The target is a DUF4265 domain-containing protein from Niveispirillum sp. SYP-B3756, and the binder is an antibody Fv, a VH paired with a VL. The site is chemically mixed. One face of a target helix offers Val118, His119, Tyr122, Lys123, Gln126, Glu129 and Asp130. Beside it runs a strand with Glu135, Phe136, Glu137 and Glu138, and loops add small residues such as Ala9, Gly11 and Ala12 along with Tyr40 and Tyr141. A binder therefore has to answer a cluster of acids while also covering exposed aromatic rings, all within a few residues of each other.

Every structure and every verdict here is a model's computed opinion of the interface; nothing was measured at the bench. Residues are numbered sequentially along each chain.

The target sequence: MKLMIVELAEGAPQLGREGLWVRHLVDNVYVLDNIPFYAYGIACNDEVYAEPVGSDLVFKGIRGRKGHSVYRVAFDMENLDSPNDINEFLENIKNFGCSFEGCDGRLFAIDVPLGVDVHSLYKYFQNGEDKGLWEFEEGHYGTRS

The starting VH and VL: VH: QVQLQESGPGLVAPSQSLSITCTVSGFSLSRKIINWVRQPPGKGLEWLGMIGPGGSTSYNSALKSRLSISKDNSKSQVFLKMNSLHTDDTARYYCARNVLLLFNYWGQGTTVTVSS VL: DIVLTQSPASLSASVGETVTITCRASGNLGDILAWYQQKQGKSPQLLVYYAKYLEDGVPSRFSGSGSGTQYSLKINSLQPDDFGSYYCQHQHEGVTTFGGGTKLEIK

This is the structural model for those sequences.
Amino acid sequence: MKLMIVELAEGAPQLGREGLWVRHLVDNVYVLDNIPFYAYGIACNDEVYAEPVGSDLVFKGIRGRKGHSVYRVAFDMENLDSPNDINEFLENIKNFGCSFEGCDGRLFAIDVPLGVDVHSLYKYFQNGEDKGLWEFEEGHYGTRS
Amino acid sequence: QVQLQESGPGLVAPSQSLSITCTVSGFSLSRKIINWVRQPPGKGLEWLGMIGPGGSTSYNSALKSRLSISKDNSKSQVFLKMNSLHTDDTARYYCARNVLLLFNYWGQGTTVTVSS
Amino acid sequence: DIVLTQSPASLSASVGETVTITCRASGNLGDILAWYQQKQGKSPQLLVYYAKYLEDGVPSRFSGSGSGTQYSLKINSLQPDDFGSYYCQHQHEGVTTFGGGTKLEIK
Repeated sequence: MKLMIVELAEGAPQLGREGLWVRHLVDNVYVLDNIPFYAYGIACNDEVYAEPVGSDLVFKGIRGRKGHSVYRVAFDMENLDSPNDINEFLENIKNFGCSFEGCDGRLFAIDVPLGVDVHSLYKYFQNGEDKGLWEFEEGHYGTRS
Repeated sequence: QVQLQESGPGLVAPSQSLSITCTVSGFSLSRKIINWVRQPPGKGLEWLGMIGPGGSTSYNSALKSRLSISKDNSKSQVFLKMNSLHTDDTARYYCARNVLLLFNYWGQGTTVTVSS
Repeated sequence: DIVLTQSPASLSASVGETVTITCRASGNLGDILAWYQQKQGKSPQLLVYYAKYLEDGVPSRFSGSGSGTQYSLKINSLQPDDFGSYYCQHQHEGVTTFGGGTKLEIK
């Protein structure tokens, strides 16, 4: 398992760089093995090109897709009744067939495998945002093809 | 509540440039995709382009040489610029929020007339 | 690039009738097709997504169907509020395409 550096676009929510865990596949091709919090256009299980630049392994582009999508949810802590609201959210994410990673207790990155019911997922994310519980963003929308 | 509102010049002369501002509220512009769509009088919808949360852009290939989309996240504003205007560019211009390949919130639109 | 062809371009119908609008694609859409309704002088509104699902608040007399390259929007028992224009839409790799539209007018 190696750490790959993704340089973040100017205007992204966080400026700078993001480190993502990858597994070597062949030559300069790697497989993404964790959920991006900030990078756009890259998802779990994507096959990516990466190259050494100094002491870093640096992302160079997408080689292939496996149909995963990536979302992020940032809770508005002022609008929560209790930490149980976040626990309920995480249980619902698991029930959809998704996995997640947490950062600082308020920001969650969500992996959406191929085959998850995107209709139900859209309604869930949008409803919570409309109620002021969170704001969500789409890091990457994966397609079957 | 999610809102998008377009603001533009109304009347512009041919060969000049068009600048339209989309002001958003009820969500963070740094987290959503914004699209521009126009509609000439009595005609259909024509997609112009988009700007992503991280600032990446995509444009209608037929108009790409004349279009520029940018944004200022701190002001919650998205900007459309179109150069070298023709009378055929007369239209109502919309901005729309894009999630899961859907345009689920639209602005009211602003009409731009290009008159010689 | 995908081209979406709607038919008919215009349609006159009476309240209470059932109408069907079609959208034909130049390539397989994988059910990534949305329908928008635009009433006169108003912004478009999302009506149907992923070929067949209704957005919240859309009456059940609307239905979407189809797959591959052929899709339809059906409106049962037309109401006065249903008259206006209808557009299909597809998005792929950051590029959006709209159909040419169907104007539904009261007879």

In the starting model, CDR-H1 faced the acidic strand, CDR-H3 lay across the helix and its aromatic neighbours, and CDR-L2 covered the helix around His119 and Lys123. Each step below changed the running best, which moved on only when a variant was predicted to be better.

The first step paired two VH mutations, Arg31→Asn in CDR-H1 and Arg97→Lys in CDR-H3. Arg31 had formed a salt bridge with the target's Glu137 and packed against Glu135 and Glu137, while Arg97 had a salt bridge with Glu129 and a hydrogen bond to Gln126. Engagement of the target by the double variant was predicted to wane badly, so the starting design stayed. The model placed neither new side chain with confidence, so the contacts cannot say which change did the harm.

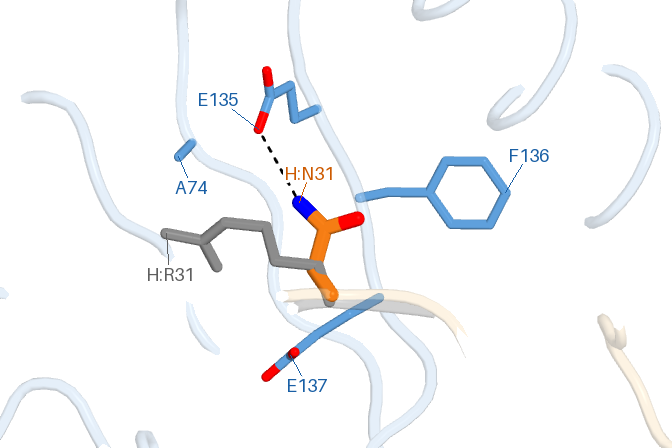
VH Arg31→Asn, from the paired change with Arg97→Lys, near the target's Ala74, Glu135, Phe136 and Glu137, with the old side chain gray, the new one orange and target residues blue. Here and below, any dashes link polar atoms that lie close in one sampled model; the text follows the consensus of the predictions, so the two can differ.

The next step made VH Arg31→Asn alone, with Arg97 left in place. The mutation seemed to do nothing much in the prediction: it ranked about level with the running best and was not carried forward. Asn31 gave up the salt bridge but formed a hydrogen bond to the target's Glu135 and still packed on Glu137. A polar side chain can apparently stand in for the charged one here. The earlier collapse thus points towards Arg97→Lys, or towards the two changes acting together.

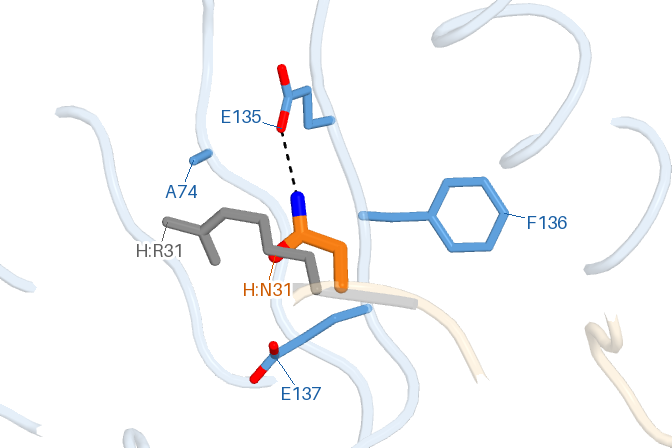
VH Arg31→Asn on its own, beside the target's Ala74, Glu135, Phe136 and Glu137.

Then came VH Leu100→His, in the middle of CDR-H3. Leu100 had packed on the target's Tyr71 and Tyr122, and its backbone had hydrogen-bonded to Glu138. The prediction scored this as an improvement on the running best, and His100 was kept. The new side chain packed on Val118, His119, Tyr122 and Tyr141 and gained a hydrogen bond to His119, while the backbone bond to Glu138 survived. A likely reason is that histidine, being both aromatic and polar, suits a patch of rings that also offers hydrogen-bonding partners.

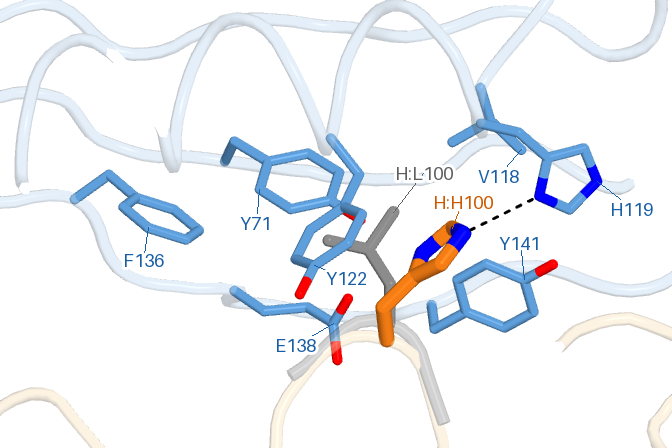
VH Leu100→His among the target's Tyr71, Val118, His119, Tyr122, Phe136, Glu138 and Tyr141.

VH Pro53→Val followed, in CDR-H2, where the proline had packed on the target's Tyr40. Introduced into the binder, valine gave a predicted affinity that was compromised, and Pro53 stayed. Val53 still packed on Tyr40, but the backbone hydrogen bond from VH Ser30 to that same tyrosine disappeared. That lost bond may account for part of the drop.

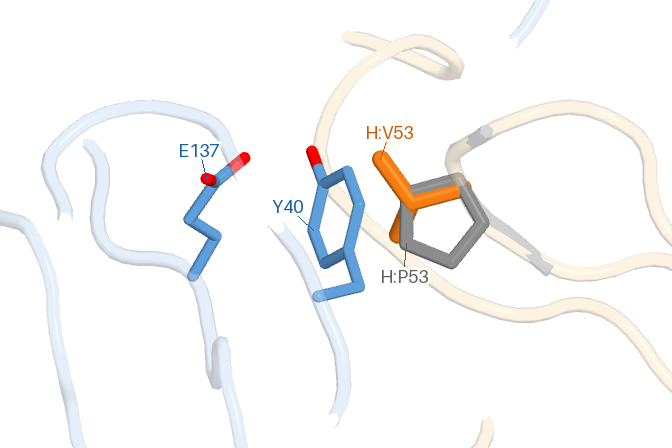
VH Pro53→Val facing the target's Tyr40 and Glu137.

The same position was then changed to a long, charged residue, VH Pro53→Arg, again replacing a proline that packed on Tyr40. The variant's engagement with the target was predicted to fade sharply, and the mutation was dropped. Arg53 kept the packing on Tyr40 and even added a hydrogen bond to the backbone of the target's Glu138. The listed contacts therefore don't explain the fall.

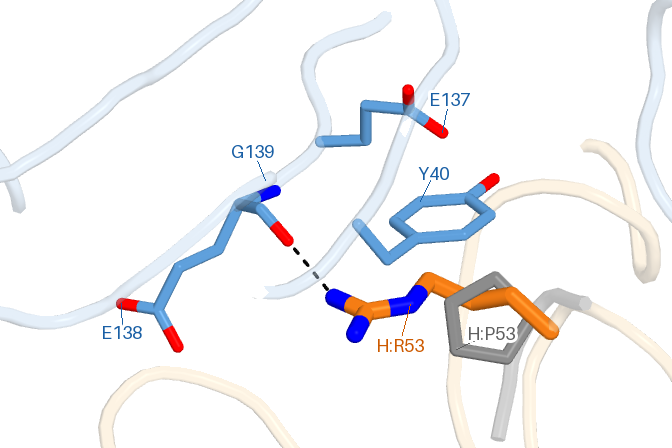
VH Pro53→Arg near the target's Tyr40, Glu137, Glu138 and Gly139.

VH Phe27→Lys came next, at the start of CDR-H1, where the phenylalanine had only grazed the target's Glu135. In the model's view the change seemed to hurt, and Phe27 was retained. Lys27 did make a salt bridge with the target's Asp76, and it both packed on Glu135 and reached it with a backbone hydrogen bond. Meanwhile VH Ser28 lost both of its hydrogen bonds to Glu135, and VH Arg31 lost its packing there. The new charge pairing probably came at the expense of neighbours already serving the same acid.

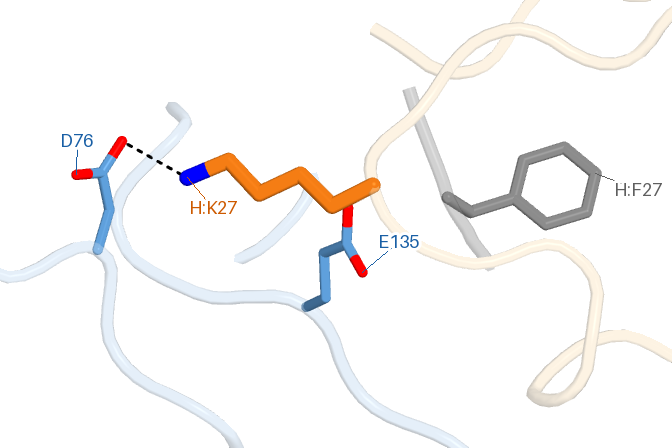
VH Phe27→Lys by the target's Asp76 and Glu135, with the old binder laid onto the new pose.

Attention moved back to CDR-H2 with VH Gly54→Asp. Gly54, having no side chain, had made only marginal contact with the target's Ala9 and Tyr40. This was predicted to be an improvement on the running best, and Asp54 was carried forward. It packed on both Ala9 and Tyr40. The plainest reading is that a modest side chain filled space the glycine had left open; no charge pairing was seen.

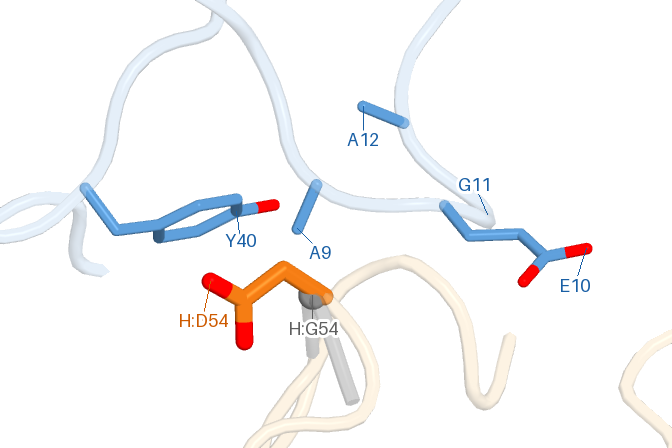
VH Gly54→Asp near the target's Ala9, Glu10, Gly11, Ala12 and Tyr40.

VH Lys32→Leu, in CDR-H1, swapped a charged chain for a greasy one. Lys32 had held a salt bridge with the target's Glu129, a hydrogen bond to the backbone of Phe136, and packing on the Phe136 ring. The predicted affinity was severely compromised, and Lys32 stayed. Leu32 settled into no stable contact with the target, and although VH Arg31 picked up a salt bridge with Glu137, that did not compensate. Leucine cannot supply the positive charge that answered Glu129, which likely matters here.

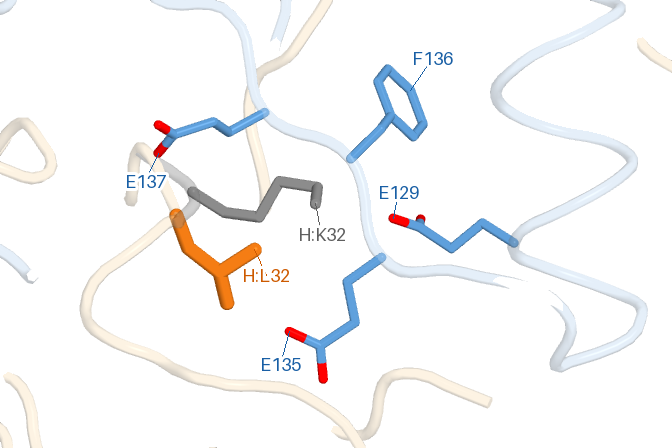
VH Lys32→Leu beside the target's Glu129, Glu135, Phe136 and Glu137.

Next was VH Ser28→Phe, also in CDR-H1. Ser28 had hydrogen-bonded to the target's Glu135 through both its backbone and its side chain. Engagement by the variant was predicted to wane, and the serine was kept. Phe28 preserved the backbone bond and packed on Glu135, but the side-chain bond was gone, and VH Lys32 no longer packed on Phe136. An aromatic ring offers nothing polar to a glutamate, which may be why the trade was poor.

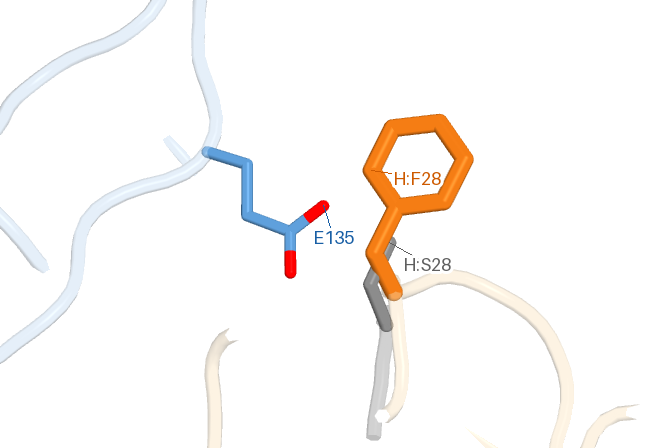
VH Ser28→Phe against the target's Glu135.

VH Phe27→Tyr was a gentler change, adding a single hydroxyl to a residue that only brushed the target's Glu135. The model nonetheless judged it a regression from the running best, and Phe27 remained. Tyr27 touched Glu135 just as lightly. Around it, Ser28 lost its side-chain hydrogen bond to Glu135 and Lys32 its packing on Phe136, while Arg31 gained a salt bridge with Glu137. The effect seems to have run through these VH neighbours rather than through Tyr27 itself.

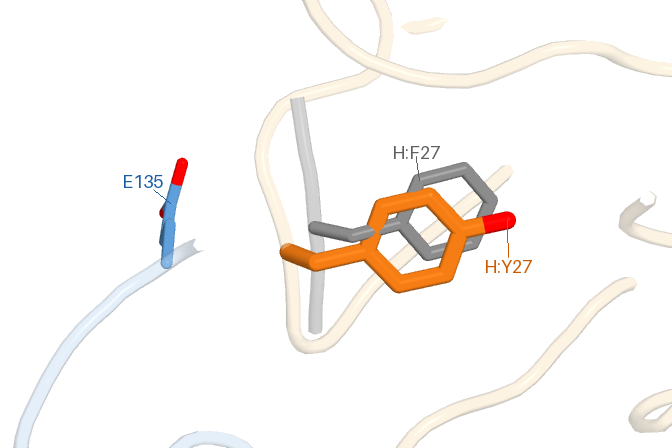
VH Phe27→Tyr near the target's Glu135.

Two CDR-H3 mutations were then made together, VH Val99→Leu and VH Leu102→Ile. Val99 had packed on the target's Tyr122, Phe136 and Glu138, while Leu102 had barely met Tyr122. The pair's engagement with the target was predicted to intensify, and both changes were carried forward. Leu99 kept all three of its predecessor's partners, and Ile102 made only slight contact with His119. Elsewhere, VL Tyr50 gained a hydrogen bond to Tyr141 and VL Ile32 packed on Thr143. The larger Leu99 may cover the rings better, but the two changes were never separated, so neither can claim the gain.

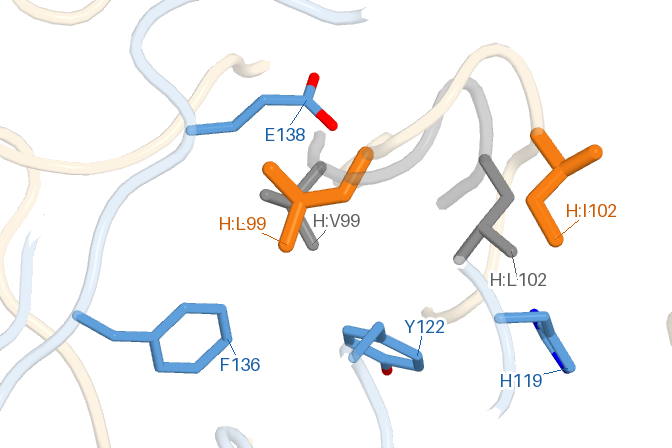
VH Val99→Leu and Leu102→Ile near the target's His119, Tyr122, Phe136 and Glu138.

VH Leu101→Ile tested a neighbouring CDR-H3 position with a side chain of the same size but a different branching. Leu101 had packed on the target's Tyr141. The mutation seemed to hurt a great deal in the prediction, and Leu101 stayed. Ile101 held no lasting contact with the target, and VH His100 exchanged its hydrogen bond to His119 for one to Glu138. Since bulk and greasiness were nearly unchanged, the shape of the side chain is the likelier culprit.

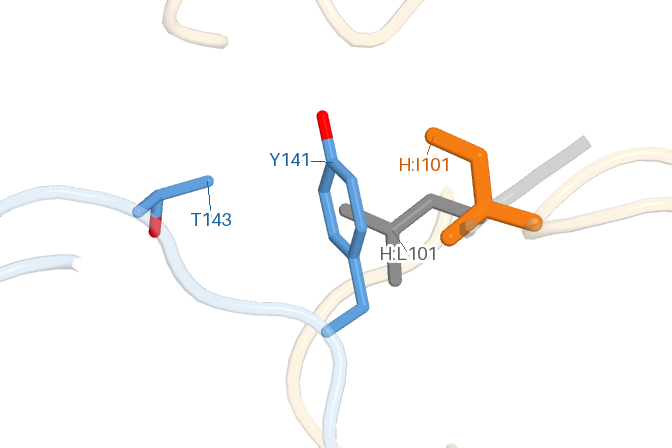
VH Leu101→Ile by the target's Tyr141 and Thr143.

VH Phe27→Leu returned to the start of CDR-H1, where the phenylalanine now made only faint contact with the target's Glu129. Introduced into the binder, leucine gave a predicted affinity that was heavily compromised, and Phe27 was kept. Leu27 actually touched more of the target, packing on Glu129 and Glu135. But Lys32 lost its packing on Phe136, and VH Asn104 lost its packing on Tyr122. As with the other changes here, direct contact at position 27 was a poor guide to the result.

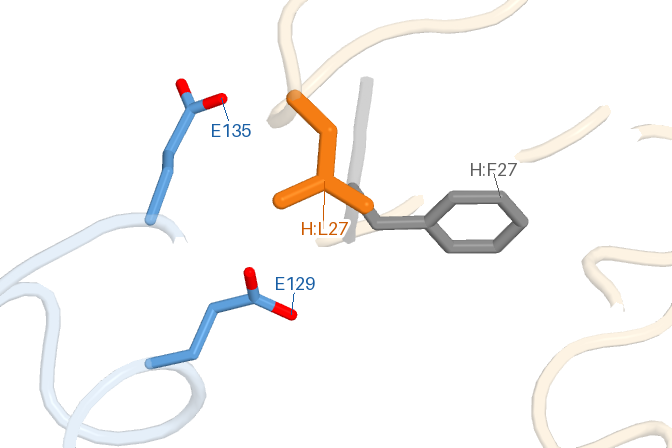
VH Phe27→Leu near the target's Glu129 and Glu135.

VH Gly55→Thr put a branched, polar side chain into CDR-H2, where the glycine had scarcely met the target's Gly11. The prediction called it a regression from the running best, and Gly55 stayed. Thr55 did pack on Gly11, yet VL Tyr50 lost its hydrogen bond to Tyr141. The added bulk may have disturbed the fit, though the contacts give only a thin account.

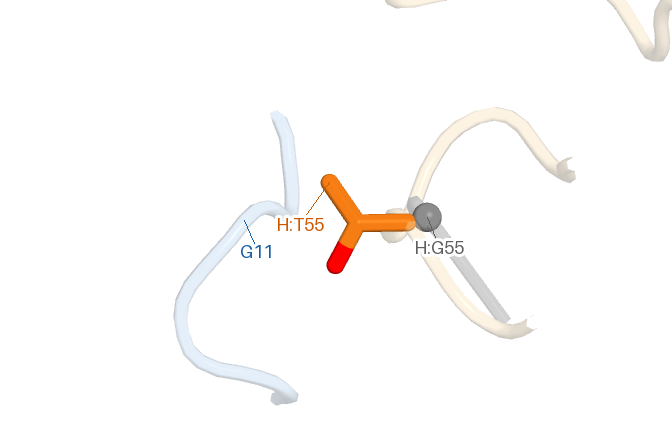
VH Gly55→Thr against the target's Gly11.

VH His100→Tyr revisited the middle of CDR-H3, replacing the histidine that packed on the target's Val118, His119, Tyr122 and Tyr141 and hydrogen-bonded to His119. The variant's engagement was predicted to fade severely, and His100 remained. Tyr100 kept all four packing partners and the bond to His119, but the backbone hydrogen bond to Glu138 was lost, as were VL Tyr50's contacts with Tyr141. The bulkier ring probably fits less well in this crowded spot.

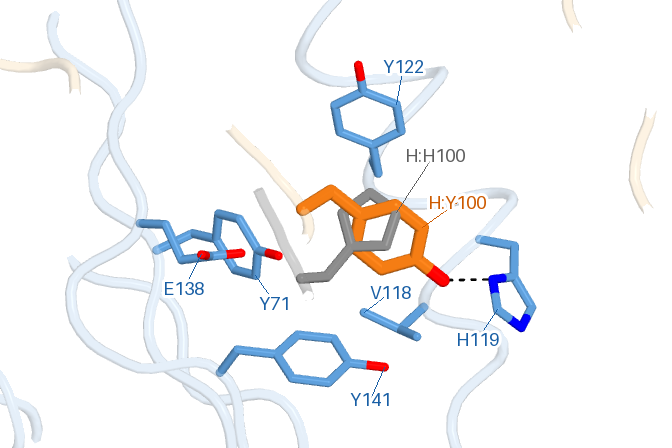
VH His100→Tyr among the target's Tyr71, Val118, His119, Tyr122, Glu138 and Tyr141.

VH Asp54→Pro went back to CDR-H2, where Asp54 had packed on the target's Ala9, Ala12 and Tyr40. This change also seemed to hurt, and by a large margin in the prediction, so Asp54 stayed. Pro54 held on to Ala12 and Tyr40 but lost Ala9. Farther off, Ser30 no longer packed on Pro13, nor Lys32 on Phe136. Proline's rigidity may have shifted the loop, though that is only a guess from the scattered losses.

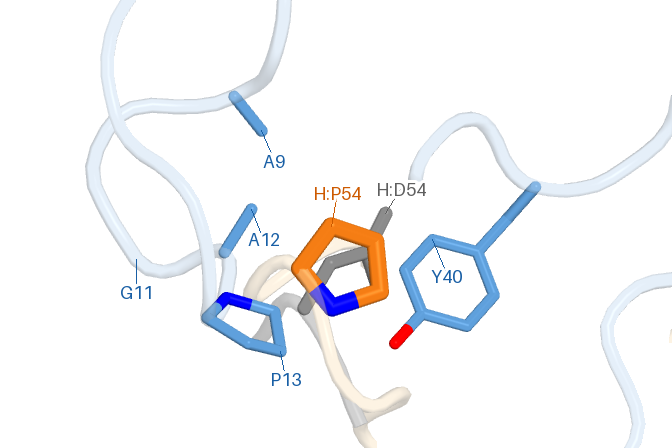
VH Asp54→Pro near the target's Ala9, Gly11, Ala12, Pro13 and Tyr40.

The overall best design was therefore the one carrying VH Leu100→His, Gly54→Asp, Val99→Leu and Leu102→Ile, and it was predicted to be far better than the start.

The best VH and VL: VH: QVQLQESGPGLVAPSQSLSITCTVSGFSLSRKIINWVRQPPGKGLEWLGMIGPDGSTSYNSALKSRLSISKDNSKSQVFLKMNSLHTDDTARYYCARNLHLIFNYWGQGTTVTVSS VL: DIVLTQSPASLSASVGETVTITCRASGNLGDILAWYQQKQGKSPQLLVYYAKYLEDGVPSRFSGSGSGTQYSLKINSLQPDDFGSYYCQHQHEGVTTFGGGTKLEIK

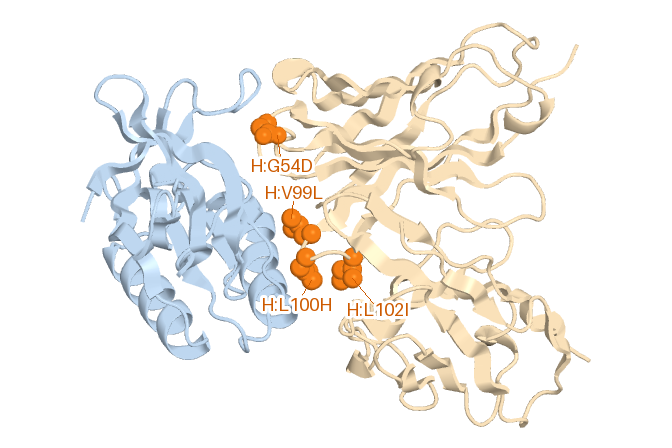
The whole final complex, with the target pale blue, the binder pale orange and the side chains that differ from the start shown as orange spheres.

What the predictions favor for this target is a binder that meets its acids and its rings with different tools. Against the acidic strand and Glu129, CDR-H1 does best with Lys32, whose replacement by leucine was costly, and with the small polar Ser28 beside Glu135. Position 31 is more forgiving, since asparagine did about as well as arginine. Arg97 is probably worth keeping too, but its only test was tangled up with a second mutation. Phe27 hardly touches the target, yet lysine, tyrosine and leucine were all predicted to be worse there, so it is best left alone.

Over the helix and its aromatic neighbours, CDR-H3 wants histidine at position 100, which was favored over leucine and, later, over tyrosine. It wants leucine at 101, where even isoleucine failed. Leucine at 99 with isoleucine at 102 is favored as a pair, with the credit unassigned. In CDR-H2, Pro53 beside Tyr40 outranked valine and arginine, Asp54 outranked glycine and proline, and Gly55 was better than threonine. On the light chain, Tyr50 near Tyr141, and Glu55 and Asp56 near Lys123, look useful in the final model, though none was ever varied.

The thing to avoid is judging a mutation by its own new contacts. Several variants gained a salt bridge, a hydrogen bond or extra packing and were still predicted to bind less well, often as neighbouring residues lost contacts of their own.